Interviewer: What surface does this nanobody cover on its target, a bacterial YopX protein domain-containing protein?

Designer: A patch of strands and loops, where exposed phenylalanines and other nonpolar groups lie among polar and acidic side chains. All structures and outcomes here are computed predictions, with no experimental measurement behind them.

Interviewer: The target sequence is: MNTIQYIKDWISNKESFSFFLPDGPQGRPFDKQYLIDGVIENQNGVTIKMSGGIEFEFEGEVQYRDEFCNLIVNGFSVLRYKVNGVVNSEYLEGEFCLNGF

The starting nanobody is: QVQLQESGGGLVQPGGSLRLSCAASGDISGIFFVGWYRQSPGKQRELVATISSGGDTQHVYSVKGRFTISRENAKNAWYLQMNSLKPEDTGVYYCHAFYYPFRSSWGQGTQVTVSS

Backbone model:
């Protein structure tokens, strides 16, 4: 099973999600829960679309670590956190985490 | 690193109650959330409940209304109040902390046995 398919399957077993950006918990609303509307594969990477106009664009060859209710994603060359089509922040390294129930 | 120690398990009759405690030590400043998991013999460890650093809680459907996760603000301690216990709740209960930079720590577990 390739990385993107694993991420899709992990998401399909959950009903609601929160996330953590590479710079940790500071600077974002506490513990909002979101739906994931889709995982879209493209030439340069993968995009995770969430409810509320939230998108995570990953460029490069991502890797993952599954820790029960946490899916940690790393290895990306760029991660863009987008809100309503606008890039809110961009990360060139580090780890991203989906928390899901 | 975060170290966790569970306590409060035991033998109880169906319909009874137990309160599990999880004490944390080490560098707890980066904790995102603490959770309780349980493992029945021959099964995988499964999530029971979580509480975030901001106080938000989640409980799995099978325990909702019967179990309550909580934190004591004055102590580095988390609790799982378990009411209306059923034989299906039998297992080893583990405290879990998830903290920056995206690491997990687990306690050694405490046995809960629900049997007449």

Numbering each chain sequentially, without an antibody scheme, where do they meet?

Designer: The binder's CDR3 lays F98 and F102 across the target's strands, while its Y100 reaches a loop. In CDR1, F32 meets target F20 and P25. CDR2 faces target D31 and F101, and the framework covers target F68.

Interviewer: What comes of changing the binder's Y to H at position 100 and F to L at 102?

Designer: Predicted binding is weaker. Y100 touched target G24, and F102 lay against target F20, I72 and E95 through C97. Smaller side chains may fill these sites poorly, but the variant cannot be placed reliably.

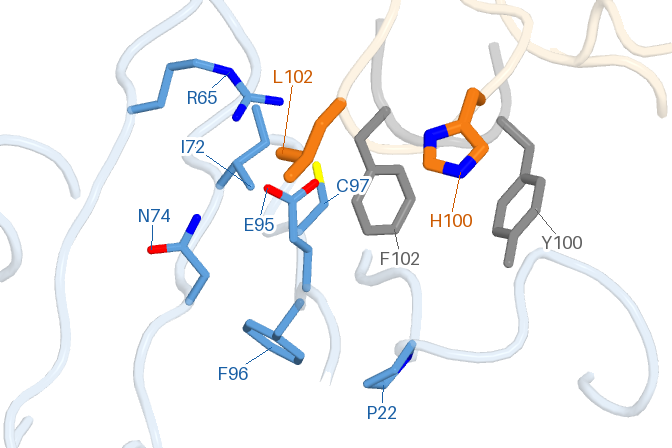
Y to H at 100 and F to L at 102, overlaid on the earlier pose near target P22, I72 and F96, with old side chains gray, new ones orange and target residues blue. Dashes in these pictures mark polar contacts in a single prediction; the text counts only contacts that most of the models share.

Interviewer: And F to Y at position 32 with S to K at 104?

Designer: This variant is inferior by the score. It adds a hydroxyl beside target F20 and replaces a serine hydrogen-bonded to target E67. Lysine could in principle pair with that glutamate, but no dependable structure emerges.

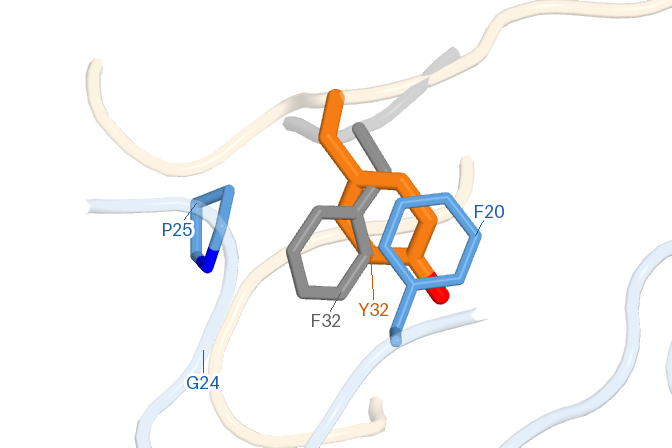
F to Y at 32, overlaid on the earlier pose beside target F20, G24 and P25.

Interviewer: What about F to I at position 98 and F to V at 102?

Designer: The modelled interaction gets weaker, so the starting design remains the current lead. Both rings rested on target I72 and C97. Short, branched replacements may not reach as far, though their placement is uncertain.

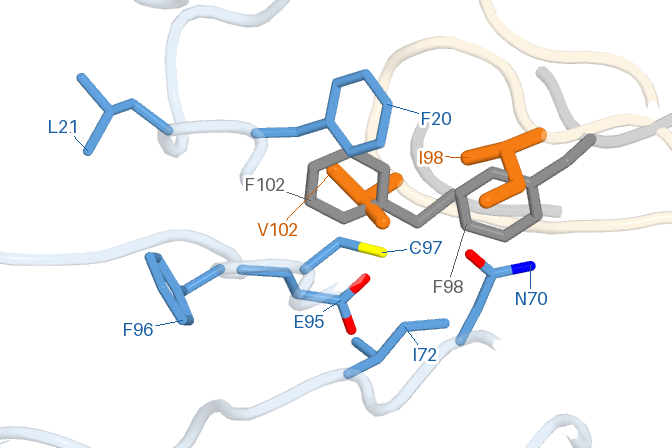
F to I at 98 and F to V at 102, near target N70, I72 and C97.

Interviewer: S to Y at position 53 with D to H at 56?

Designer: Predicted binding is stronger, and this becomes the current lead. S53 had no steady partner, whereas tyrosine meets target F30. D56 sat close to the similarly charged target D31, while histidine rests against target Q33. Added aromatic contact and relieved repulsion could both contribute.

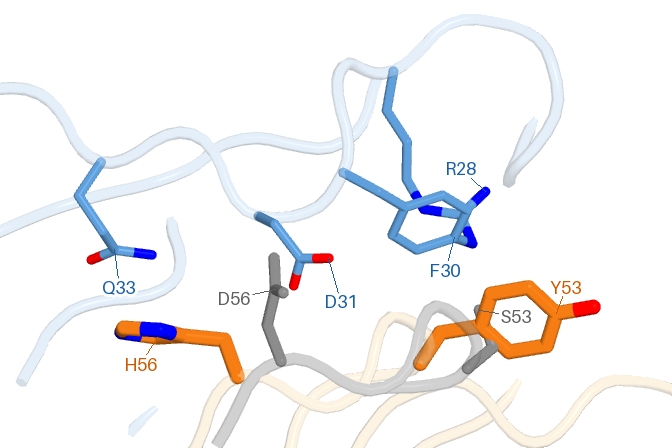
S to Y at 53 and D to H at 56, with target F30, D31 and Q33.

Interviewer: How about Q to H at position 58 and F to M at 98?

Designer: That variant is superior by the score, and both substitutions carry forward. Position 58 still contacts target F101. M98 keeps target E67, N70 and I72 but loses C97, while binder F33 gains target F101. These contacts offer no clear explanation.

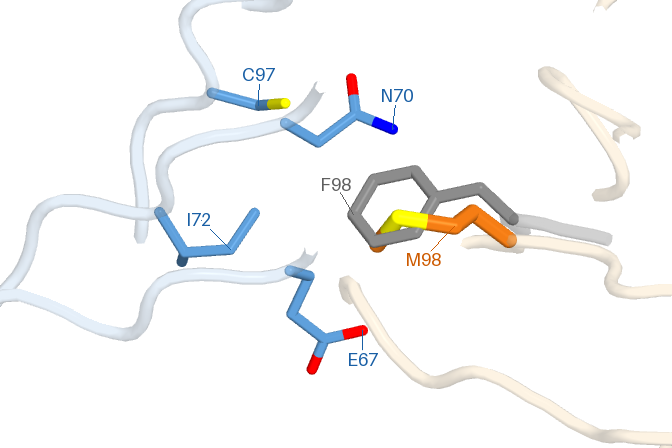
F to M at 98 among target E67, N70, I72 and C97.

Interviewer: F to V at position 32 and G to R at 54?

Designer: Predicted binding is much weaker, with no trustworthy pose. Valine removes the ring lying against target F20, and arginine adds bulk where glycine only grazed target F30 and D31. Either could be responsible.

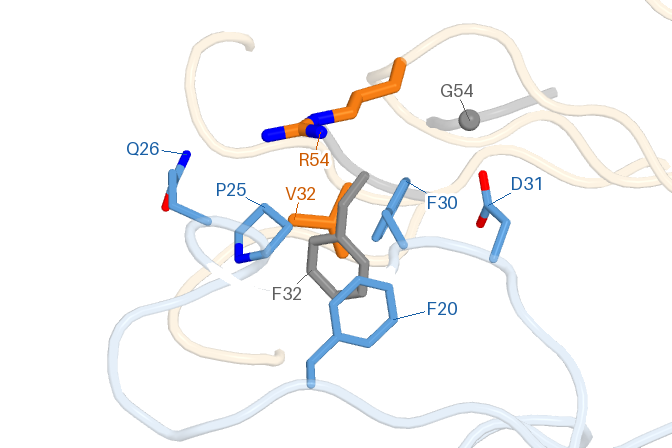
F to V at 32 and G to R at 54, near target F20, F30 and D31.

Interviewer: Take G to P at position 54, F to M at 102 and R to H at 103.

Designer: The modelled interaction gets stronger, making this the current lead. Proline settles against target F30 and D31 and may stiffen CDR2. Flexible methionine keeps the phenylalanine's contacts, including the backbone hydrogen bond to target R65, and adds target F96. Position 103 has no steady partner before or after. No single substitution can take the credit.

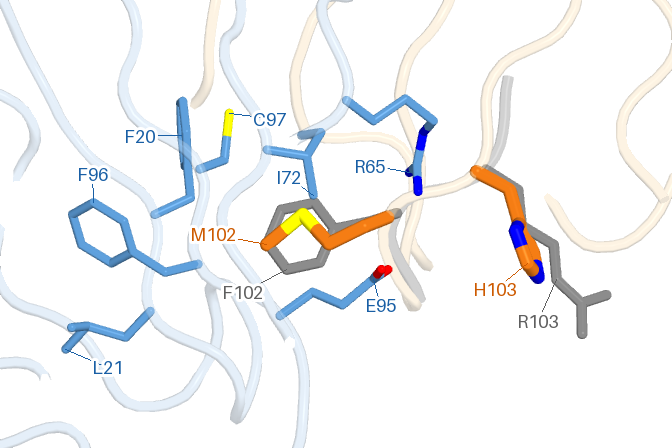
F to M at 102 and R to H at 103, with target F20, R65, I72 and F96.

Interviewer: What does S to A at position 52 do alone?

Designer: It is superior by the score and joins the current lead. Both side chains merely brush target F20, so the contacts don't explain the gain. Shedding a hydroxyl may suit that nonpolar neighbor.

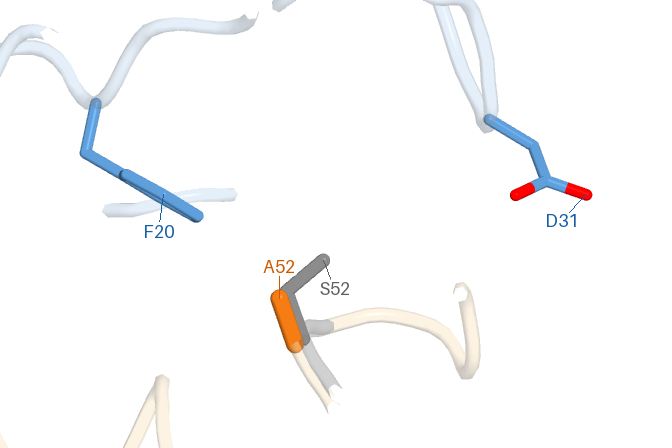
S to A at 52, near target F20 and D31.

Interviewer: And F to I at position 32?

Designer: Predicted binding is far weaker. Isoleucine still meets target F20 but trades C97 for P25, and binder M102 loses target F96. Nonpolar character alone seems insufficient here, and the ring's shape and reach probably matter.

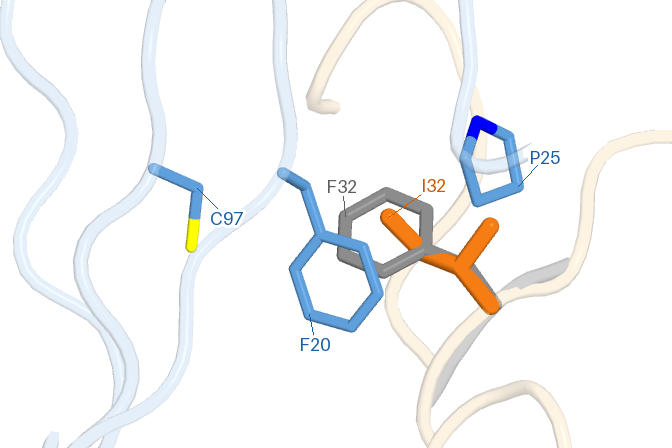
F to I at 32, with target F20, P25 and C97.

Interviewer: F to G at position 32, Y to T at 53 and M to K at 98?

Designer: This is far inferior by the score, and its pose is unresolved. It removes the ring on target F20, shortens a side chain now resting on target P25 and Q26, and puts a charge where methionine met target I72 and E67.

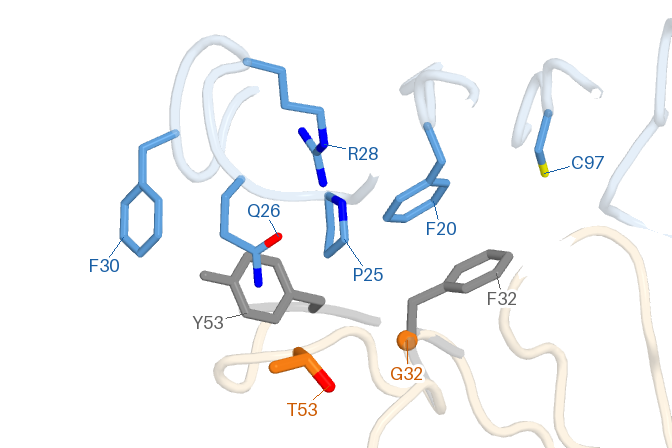
F to G at 32 and Y to T at 53, overlaid on the earlier pose near target F20, P25 and Q26.

Interviewer: What about F to L at position 32 with S to A at 104?

Designer: The modelled interaction gets much weaker. No reliable structure shows why, but leucine lacks the flat ring that met target F20 and C97, and alanine cannot supply serine's hydrogen bond to target E67.

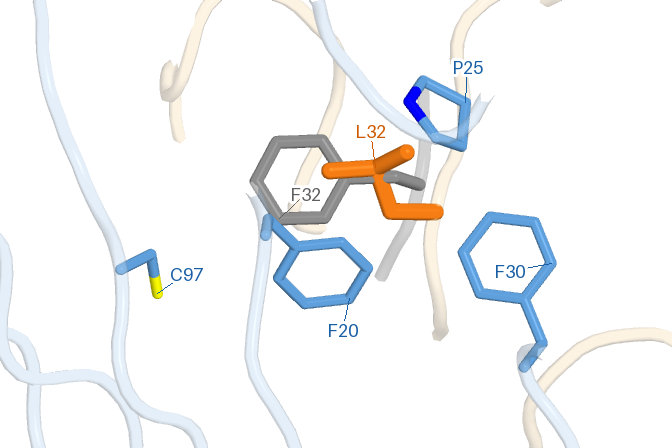
F to L at 32, beside target F20, P25 and C97.

Interviewer: Y to L at position 100?

Designer: Predicted binding becomes far weaker. In the current lead, tyrosine lies along target P22, G24 and P25 and hydrogen-bonds to the backbone of L21 and G24. Leucine retains only a contact with target G24, suggesting that this loop favors a broad ring with hydrogen-bonding ability.

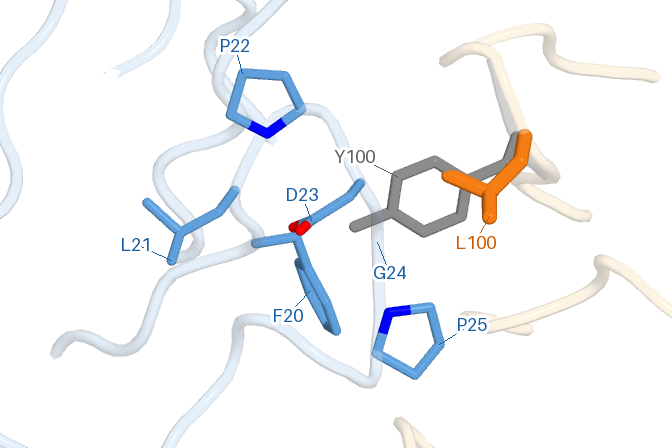
Y to L at 100, beside target residues F20 through P25.

Interviewer: H to D at position 96 and S to N at 104?

Designer: By the score, that is inferior. Asparagine hydrogen-bonds to target R65 as well as E67, but position 96 loses its light touch on E67, and binder P54 loses target D31. An acid near target E67 may offset the added bond.

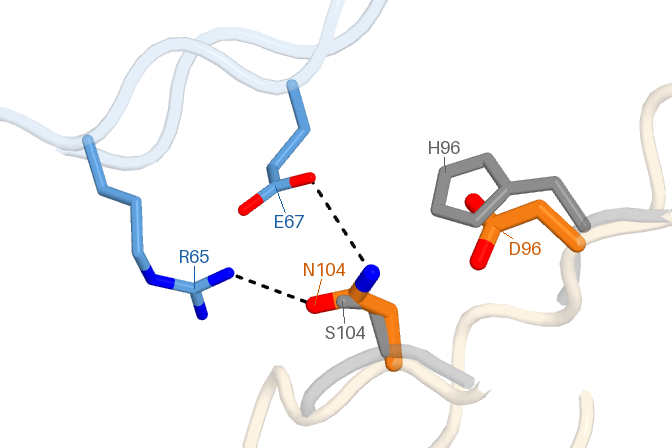
H to D at 96 and S to N at 104, with target R65 and E67.

Interviewer: How about H to E at positions 56 and 58, with M to F at 102?

Designer: The modelled interaction gets weaker. E56 hydrogen-bonds to target Q33 but brings negative charge back beside target D31. E58 keeps target F101, while F102 loses target F96. Repulsion and poorer fit are both plausible causes.

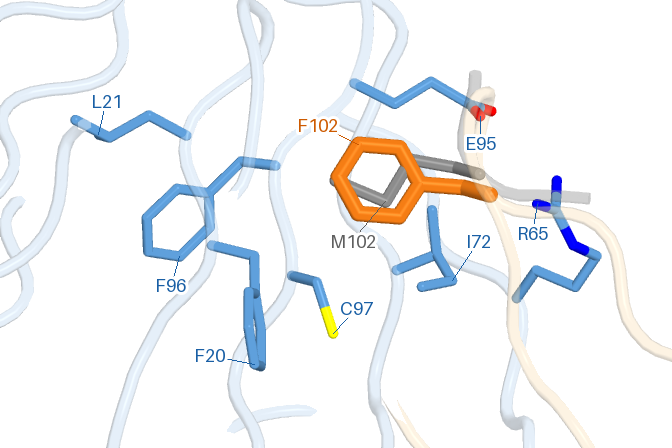
M to F at 102, among target F20, I72, F96 and C97.

Interviewer: P to H at position 54?

Designer: Predicted binding is weaker. Histidine keeps target F30 but loses D31, although binder F33 gains target F20 and N99. Proline's compact, rigid ring may suit this loop better.

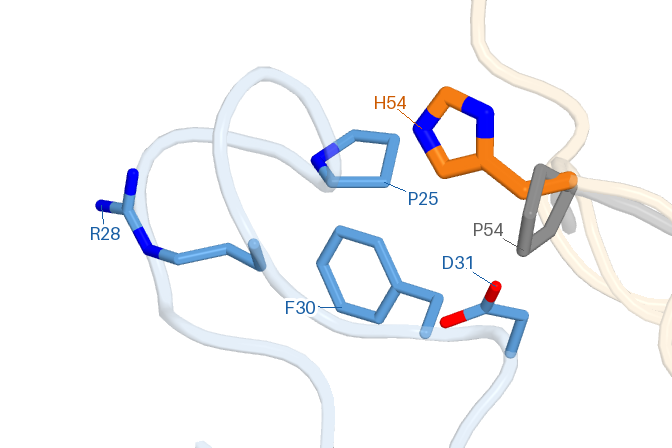
P to H at 54, near target R28, F30 and D31.

Interviewer: F to L at position 32, Y to I at 53 and H to T at 58?

Designer: The variant is far inferior by the score. Rings facing target F20, P25 and F101, respectively, all become branched side chains. Lost contact area is a possible reason, but the new arrangement cannot be predicted with confidence.

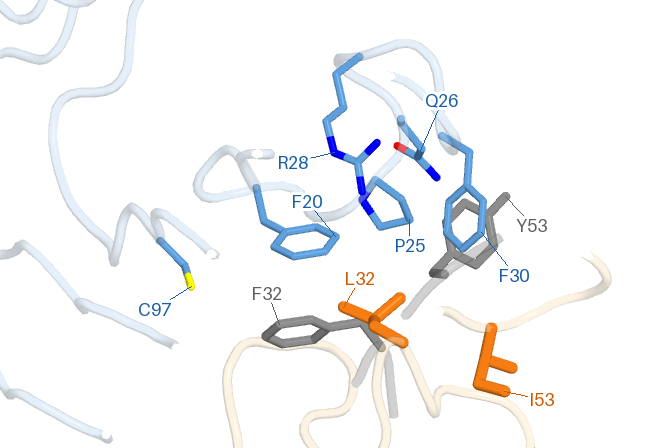
F to L at 32 and Y to I at 53, with target F20, P25 and Q26.

Interviewer: And Y to L at position 100 with S to N at 104?

Designer: The modelled interaction gets much weaker. Leucine touches target D23 and G24 without tyrosine's hydrogen bonds to the loop backbone. Asparagine only skims target R65 and E67, so serine's hydrogen bond goes too, and binder M102 loses target I72 and F96.

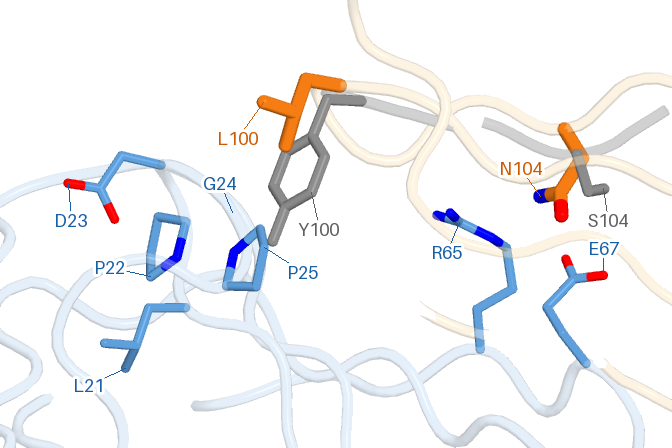
Y to L at 100 and S to N at 104, with target D23, G24, R65 and E67.

Interviewer: Which design is best overall?

Designer: The lead that emerges with S to A at position 52, whose predicted binding is far stronger than the start's, with a confidently modelled interface. It also carries Y53, P54, H56, H58, M98, M102 and H103.

Its sequence is: QVQLQESGGGLVQPGGSLRLSCAASGDISGIFFVGWYRQSPGKQRELVATIAYPGHTHHVYSVKGRFTISRENAKNAWYLQMNSLKPEDTGVYYCHAMYYPMHSSWGQGTQVTVSS

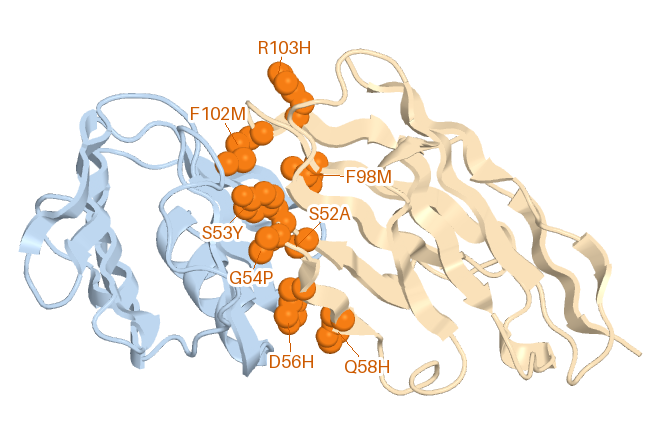
The whole final complex, with the target pale blue, the binder pale orange and side chains that differ from the start as orange spheres.

Interviewer: So what does this target want from a binder?

Designer: The predictions most clearly favor two aromatic anchors: F32 against target F20 and C97, and Y100 hydrogen-bonded to the target's loop at L21 and G24. Single substitutions also support a small alanine at 52 and proline at 54.

Evidence from combined substitutions favors flexible, nonpolar methionines at 98 and 102 over the strands, tyrosine at 53, histidines at 56 and 58, and a serine at 104 bonded to target E67. Binder Y37 and W106 cover target F68, and binder L47 and T50 cover target F101, though no variant probes them.

The predictions argue against replacing either anchor with an aliphatic side chain and, less directly, against branched residues at 98 and 102 or acids facing target D31 and E67.